# Minibinder design review: antibiotic biosynthesis monooxygenase

The target is an antibiotic biosynthesis monooxygenase from Pasteurellaceae.

Target sequence: MSITVLATFQVKAEKVEDFLTACRELTEYTMKDKGVQTYELQRNNEDTNLFVFVERWESQADLDAHLATEHIKKAFPIFLECCQSEPVVQVFSPAF

Starting binder: SLKEVNEKTIYLRKPIRLSSGLSEEDNQKYYDEVQEVIDYIKDELKNPTDLTKKEIKEYKIDLEFNKALKKELEKRLKKLAEQ

Structure prediction before any mutation:
């Protein structure tokens, strides 16, 4: 069953370039992960320091494996340094 | 082993990632478990001659990841204590 993930980041204004650099690298590696269908960083048009990764995965198991990858583990400390608060992650299943 | 560390990462990431409502007791439990992973990795790196270069690199990445998790759990515990 496919799943959707929205990972929301409120980034410190002075850290946006560091955040974007980490996200570009993370995206490049993640597109090689088993089961990824979508992995796109989106920037909020009203608060340009607010970002969301819009993700689609073929299964929960594929998402779980992704979260244990080297590229995720390398990115996580950078995200915490760049963000004002802990990123908010929401996981969805199809409603129909 | 690195396999055991990865399995523990999967176990810990779900409740930590999704847990806006976790109690102080649960956050303390996960903090302690993350600390155990940190201690385990440090012990493995103490005598690295039994490890491949790849394994050493992966343990170091896992160590920094778990230190970051610990720091985040410390923030949560402090915030919960202030309520």
């Amino acid at each position: 069953m496919s799943i959707t993930v929205l990972a929301t980041f409120q980034v410190k204004a002075e850290k946006v370039e560091d955040f974007l650099t980490a996200c570009r690298e993370l995206t490049e590696y993640t597109m090689k992960d088993k089961g990824v269908q979508t992995y796109e960083l989106q920037r909020n048009n009203e608060d340009t320091n607010l970002f969301v990764f819009v993700e689609r995965w073929e299964s929960q198991a594929d998402l779980d494996a992704h979260l244990a990858t080297e590229h995720i583990k390398k990115a996580f400390p950078i995200f915490l340094e760049c963000c004002q608060s802990e990123p908010v992650v929401q996981v969805f299943s199809p409603a129909f | 082993s690195l396999k055991e560390v990865n399995e523990k990462t999967i176990y810990l990431r779900k409740p930590i990632r999704l847990s806006s409502g976790l109690s102080e007791e649960d956050n303390q439990k996960y903090y302690d478990e993350v600390q155990e992973v940190i201690d385990y990795i440090k012990d493995e790196l103490k005598n690295p001659t039994d490890l491949t270069k790849k394994e050493i690199k992966e343990y170091k990445i896992d160590l920094e990841f778990n230190k970051a998790l610990k720091k985040e759990l410390e923030k949560r515990l402090k915030k919960l204590a202030e309520q």

All structures and outcomes here are computed predictions of the binding interface, not measurements.

## Step 1: Arg17Ile/Ser20Gln/Glu72Val

The binder with Arg17Ile/Ser20Gln/Glu72Val is predicted to outbind the start by a wide margin and becomes the current lead. In helix 1, Ile17 keeps arginine's contact with target Val89 and adds Phe76. In helix 3, Glu72 lies against target Leu80 but near the like-charged Glu86, whereas Val72 packs against both and Phe76. Gln20, in a loop, makes no lasting contact. Less repulsion and more nonpolar packing probably help, though no change is tested alone.

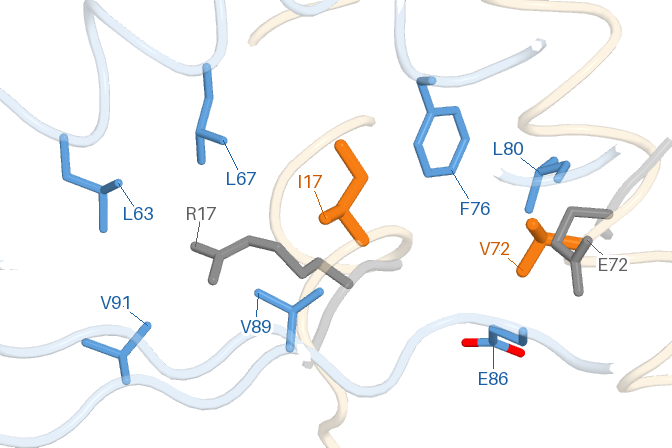
Glu72Val and Arg17Ile, old side chains gray and new ones orange, with target residues including Phe76, Leu80, Glu86 and Val89 in blue. Each close-up shows one of several predicted models, with close polar atoms joined by dashes; the text goes by what most predictions agree on, which may be fewer bonds.

## Step 2: Ala68Met

With Ala68Met installed, the binder is expected to prove far inferior to the current lead. Binder Ala68, in helix 3, sits against target Phe76 and Pro77, while the methionine variant cannot be placed reliably on the target. There may be no room for a long side chain, and alanine stays.

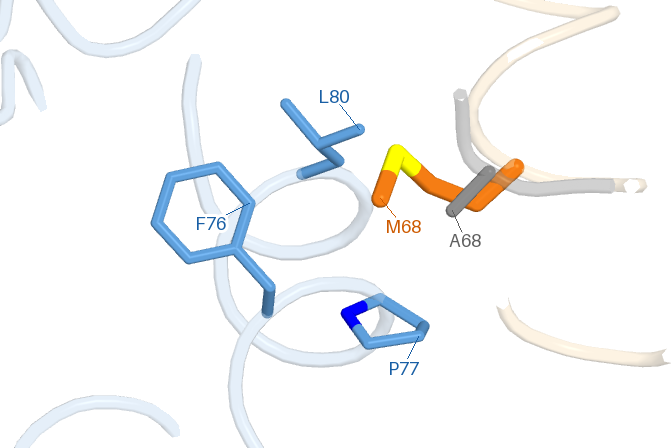
Ala68Met with target Phe76, Pro77 and Leu80.

## Step 3: Glu64Ile/Arg76Asn

The Glu64Ile/Arg76Asn variant, modelled with the target, seems a much weaker binder and is set aside. Ile64 packs against target Pro77, which glutamate only grazes, but Asn76 gives up arginine's salt bridge to target Glu86. Binder Val72 also leaves target Phe76. These losses along helix 3 plausibly outweigh the new packing.

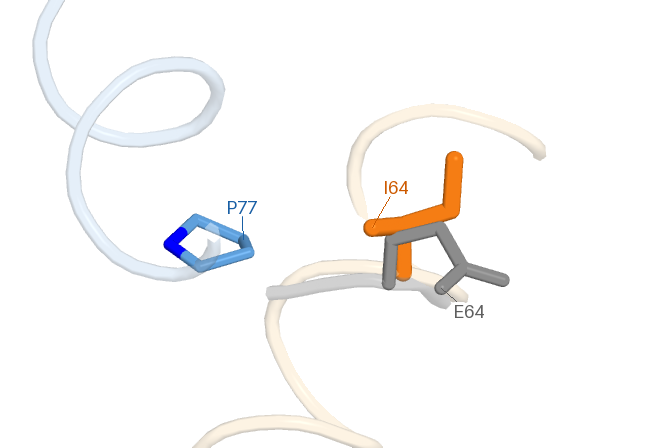
Glu64Ile with target Pro77.

## Step 4: Lys14Leu/Ser19Asn

Following Lys14Leu/Ser19Asn, the binder is predicted to bind more strongly, and both changes carry forward. Leu14, in helix 1, loses lysine's salt bridge to target Asp64 but still touches that residue and reaches Leu67. In the loop, Asn19 loses serine's hydrogen bonds to the backbone of target Val89. Nonpolar contact may compensate, but the two contributions cannot be separated.

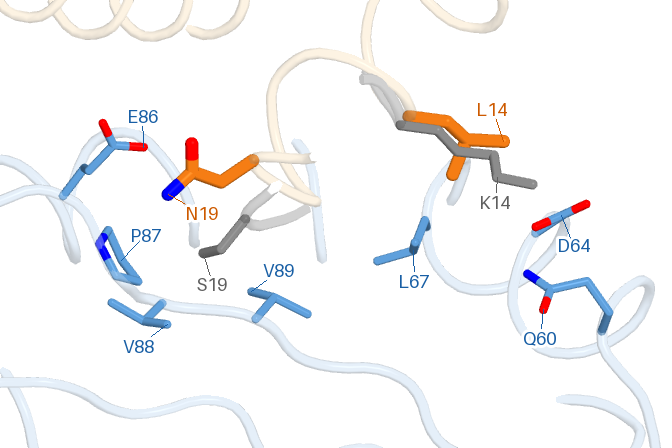
Lys14Leu and Ser19Asn with target residues including Asp64, Leu67 and Val89.

## Step 5: Ala68Tyr

The binder with Ala68Tyr is predicted to fall far short of the current lead, so alanine remains. Tyrosine keeps target Phe76 but trades Pro77 for Leu80. Binder Leu69 and Val72 lose target Phe76 and Leu80 respectively. As with methionine, bulk here seems to disturb the seating of helix 3.

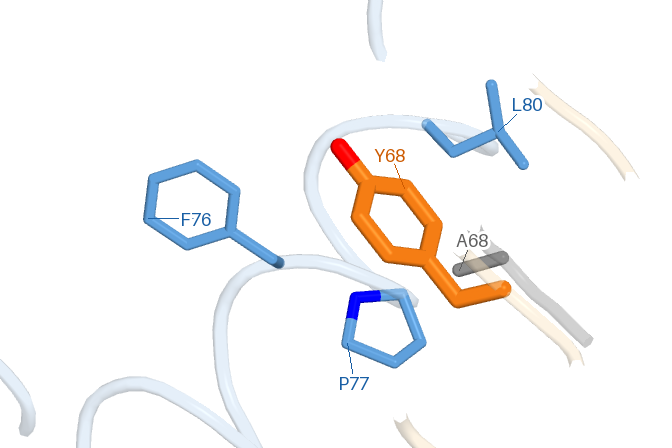
Ala68Tyr with target Phe76, Pro77 and Leu80.

## Step 6: Ile10Ala

With Ile10Ala installed, the binder is expected to prove superior and becomes the current lead. Ile10, in helix 1, rests on target Ala68, which the new alanine hardly reaches. Reduced contact does not itself explain the gain, though a smaller side chain might let the helix settle more easily.

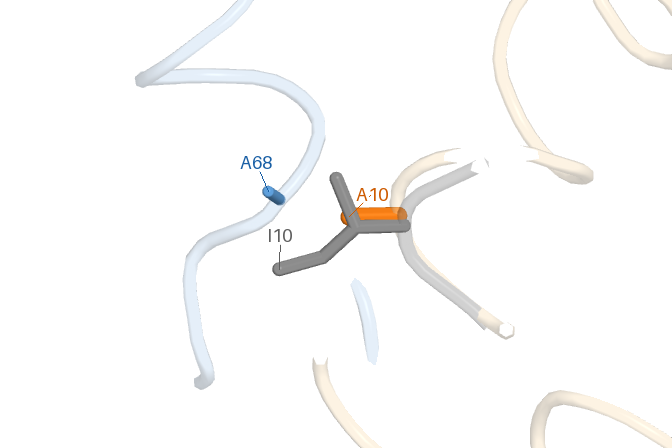
Ile10Ala with target Ala68.

## Step 7: Ile17Arg/Leu80Phe

Modelled in complex, the Ile17Arg/Leu80Phe variant appears much weaker and is dropped. Arg17 loses isoleucine's packing against target Phe76 and Val89, and binder Arg13 loses hydrogen bonds to the target backbone. Binder position 80 makes no stable contact with either side chain, which makes position 17 the likelier cause.

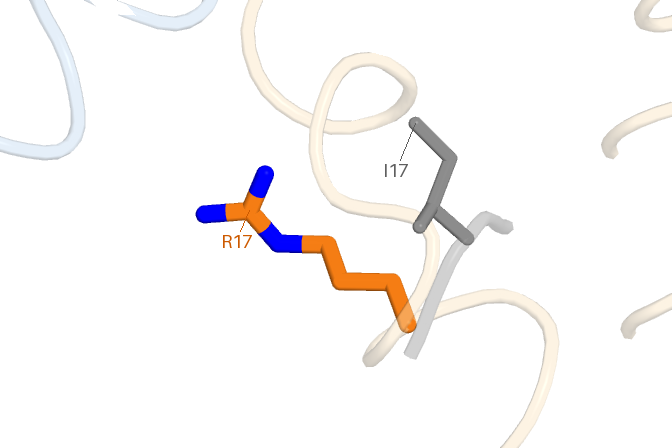
Ile17Arg, with the old binder overlaid on the new pose and no target residue near enough to draw.

## Step 8: Ile61Lys

Following Ile61Lys, predicted binding is far weaker, and the current lead stands. Ile61, in helix 3, lies across target Glu70, Lys73 and Lys74. Lysine replaces that packing with a salt bridge to Glu70, and binder Asn6 loses its hydrogen bond to target Lys73. Charged side chains have nonpolar stems, and covering these seems more valuable here than pairing a charge.

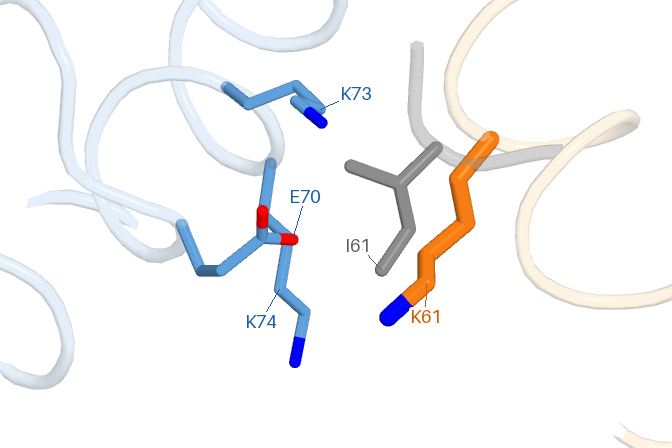
Ile61Lys with target Glu70, Lys73 and Lys74.

## Step 9: Phe65Leu

The binder with Phe65Leu is predicted to underperform the current lead badly and is not kept. Both side chains reach from helix 3 to target Lys73 and Phe76, but with leucine, binder Val72 loses target Phe76 and binder Arg13 loses target Asp64 and Ala68. The broad aromatic ring probably provides a fit that leucine cannot.

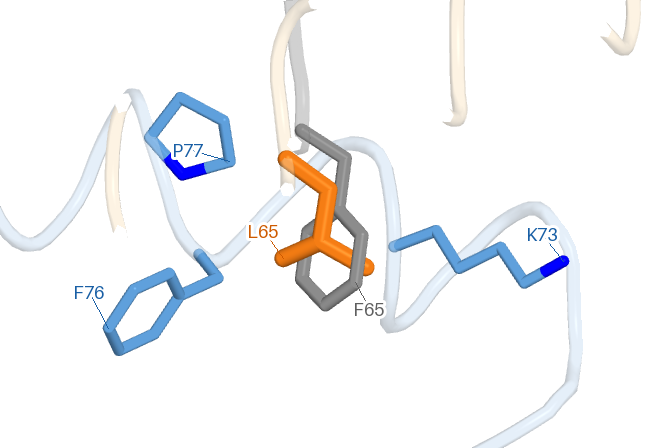
Phe65Leu with target Lys73, Phe76 and Pro77.

## Step 10: Arg13Lys/Leu18Phe/Arg76Val

With Arg13Lys/Leu18Phe/Arg76Val installed, the binder is expected to prove far inferior, and none of these changes is retained. In helix 1, Lys13 lacks arginine's hydrogen bonds to the backbone of target Asp64 and Leu67, while Phe18 adds target Leu67 and Val91 to leucine's contact with Val89. Val76 forfeits the salt bridge to target Glu86. Any of the three could contribute.

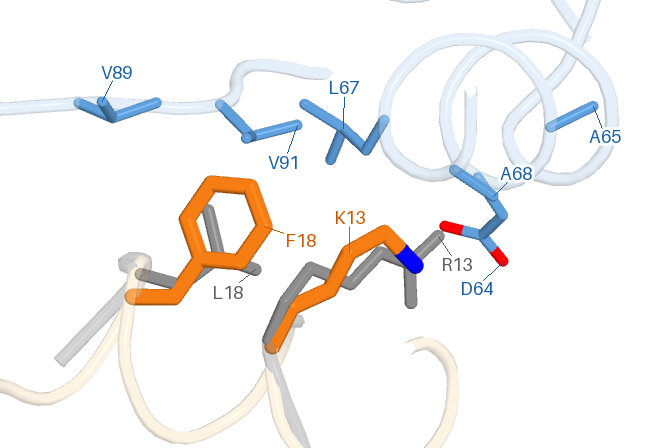
Arg13Lys and Leu18Phe with target residues including Asp64, Leu67, Val89 and Val91.

## Step 11: Arg76Leu

The Arg76Leu variant, modelled with the target, seems much weaker, so arginine stays. Leucine loses the salt bridge to target Glu86, and binder Leu69 leaves target Phe76. Binder Lys75 pairs with Glu86 instead, apparently without compensating. This isolated change suggests that losing Arg76 also hurts in steps 3 and 10.

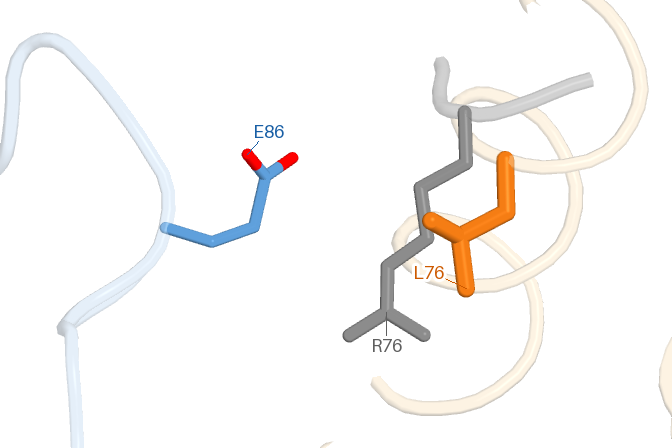
Arg76Leu with target Glu86.

## Step 12: Leu14Thr

Following Leu14Thr, the binder is predicted to bind more strongly and becomes the current lead. By now Leu14 only brushes target Asp64 and Leu67, and threonine makes no persistent contact. Binder Lys57 gains a salt bridge to target Glu70, while binder Arg13 and Val72 lose contacts. These mixed shifts do not clearly explain the gain.

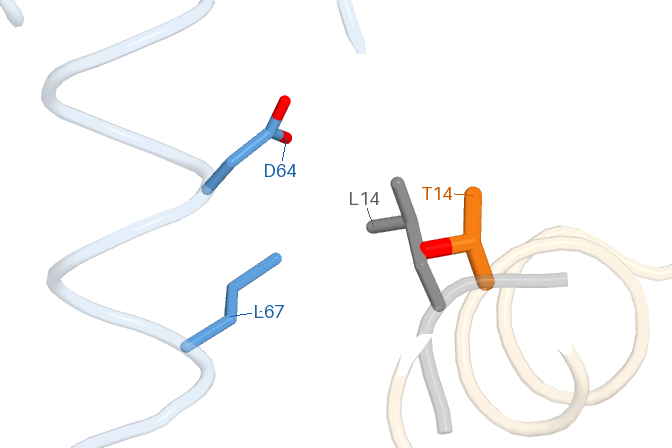
Leu14Thr with target Asp64 and Leu67.

## Step 13: Ile61Phe/Glu64Pro/Leu69Phe

The binder with Ile61Phe/Glu64Pro/Leu69Phe is predicted to trail the current lead by far and is discarded. Phe61 keeps target Lys73 and Lys74 but loses Glu70, whose salt bridge with binder Lys57 also goes. Pro64 still skims target Pro77, and Phe69 still meets target Phe76. Proline may strain helix 3, or the ring at 61 may fit poorly.

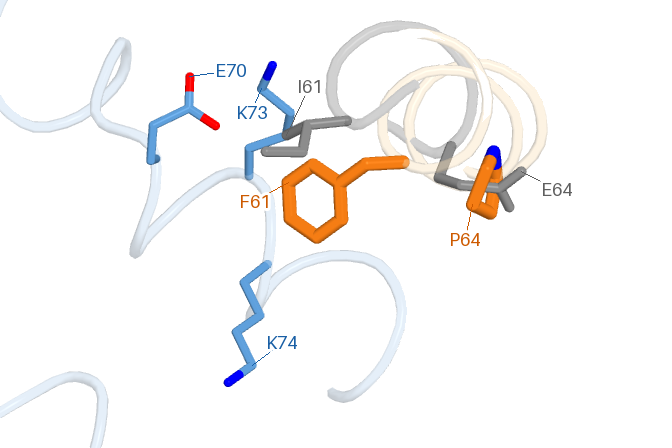
Ile61Phe and Glu64Pro with target Glu70, Lys73 and Lys74.

## Step 14: Arg13Ala

With Arg13Ala installed, the binder is expected to prove superior, and the change is kept. Alanine preserves arginine's contact with target Leu67. Binder Thr14 now packs against and hydrogen-bonds to target Asp64, and binder Leu18 reaches target Leu67, although binder Ile17 loses target Val89. Removing the long side chain may let its neighbours seat better.

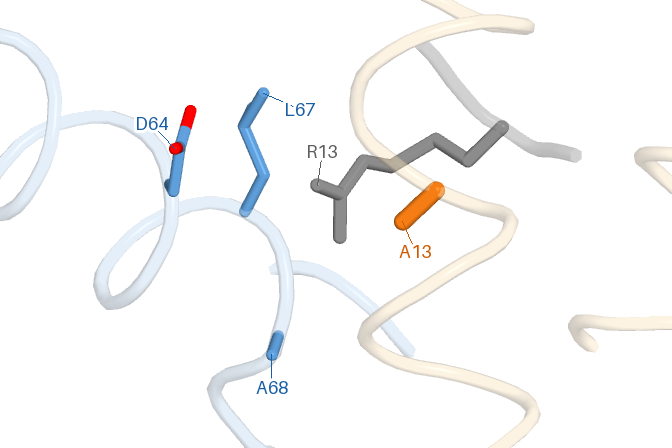
Arg13Ala with target Asp64, Leu67 and Ala68.

## Step 15: Thr14His/Ile61Gln/Phe65Gln

Modelled in complex, the Thr14His/Ile61Gln/Phe65Gln variant looks far weaker, leaving the current lead in place. His14 keeps the hydrogen bond to target Asp64 and adds Leu67. Both glutamines, however, touch only target Lys73, giving up Glu70, Lys74 and Phe76, and binder Leu18 leaves target Val89 and Val91. Lost hydrophobic packing is the likely cost.

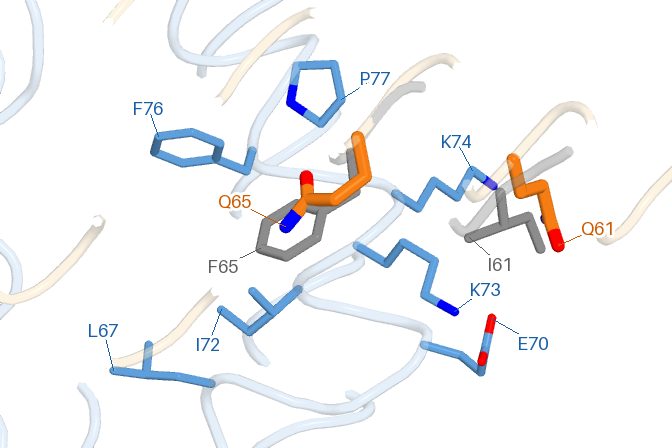
Phe65Gln and Ile61Gln with target residues including Glu70, Lys73, Lys74 and Phe76.

## Step 16: Ile17Arg

Following Ile17Arg alone, predicted binding is weaker, and isoleucine stays. Arginine still meets target Phe76, but binder Leu18 and Asp62 lose packing against target Val89 and Lys73 respectively. New contacts from binder Gln20 do not appear to compensate. A charge seems ill suited to this nonpolar patch, consistent with steps 1 and 7.

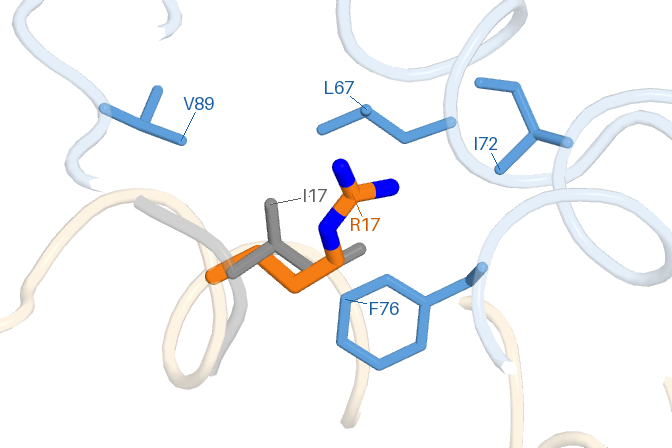
Ile17Arg with target Leu67, Ile72, Phe76 and Val89.

## Step 17: Phe65Ala

The binder with Phe65Ala is predicted to underperform the current lead and is not adopted. Alanine retains target Lys73 but loses Phe76, while binder Thr14 and Leu18 lose target Asp64 and Val89 respectively. Together with the leucine and glutamine variants, this points to a preference for the aromatic ring.

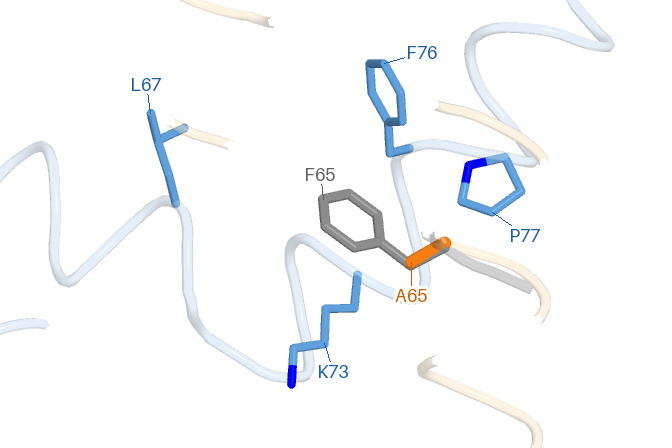
Phe65Ala with target Leu67, Lys73, Phe76 and Pro77.

## Step 18: Leu18Phe

The Leu18Phe variant, modelled with the target, seems weaker, so leucine remains. Phenylalanine keeps target Leu67, Val89 and Val91 and adds Leu63, but binder Thr14 loses its hold on target Asp64. The larger ring may gain its contacts by displacing helix 1.

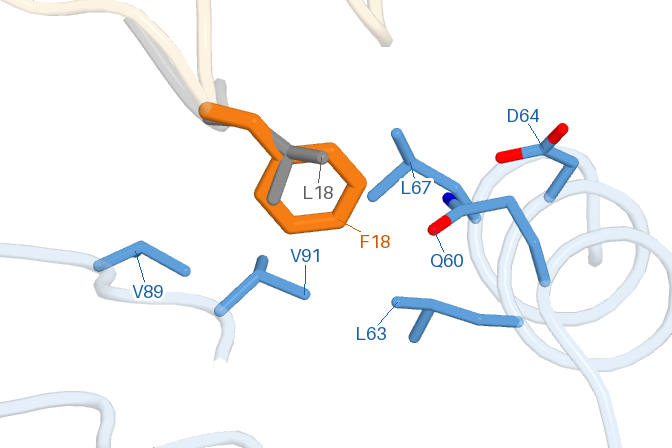
Leu18Phe with target residues including Leu63, Leu67, Val89 and Val91.

## The best design and what the target wants

The best design comes from step 14 and is predicted to bind far better than the start, with a confidently modelled interface. It carries Ile10Ala/Arg13Ala/Lys14Thr/Arg17Ile/Ser19Asn/Ser20Gln/Glu72Val.

Final binder: SLKEVNEKTAYLATPIILNQGLSEEDNQKYYDEVQEVIDYIKDELKNPTDLTKKEIKEYKIDLEFNKALKKVLEKRLKKLAEQ

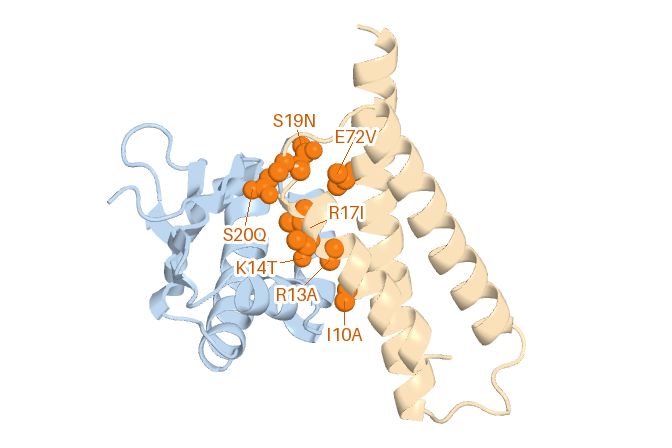
The final complex, with the target pale blue, the binder pale orange and side chains that differ from the start as orange spheres.

The predictions favor a nonpolar surface around target Phe76, built from binder Ile17, an aromatic Phe65, a small Ala68, Leu69 and Val72. Aliphatic side chains extend it: binder Ile61 covers target Glu70, Lys73 and Lys74, and binder Leu18 covers target Leu67, Val89 and Val91. At the edges, they favor binder Arg76 paired with target Glu86 and a small, polar Thr14 beside target Asp64. Binder Asn6 and Asp62 make polar contacts with target Lys73, though neither is varied.

Alanine is preferred to the larger starting residues at binder positions 10 and 13. The predictions argue against added bulk at binder positions 18 and 68, charge at 17 or 61, and removal of the Phe65 ring or the Arg76 salt bridge. An acidic residue near target Glu86 and proline within helix 3 also look unfavorable, although that evidence comes only from combined changes.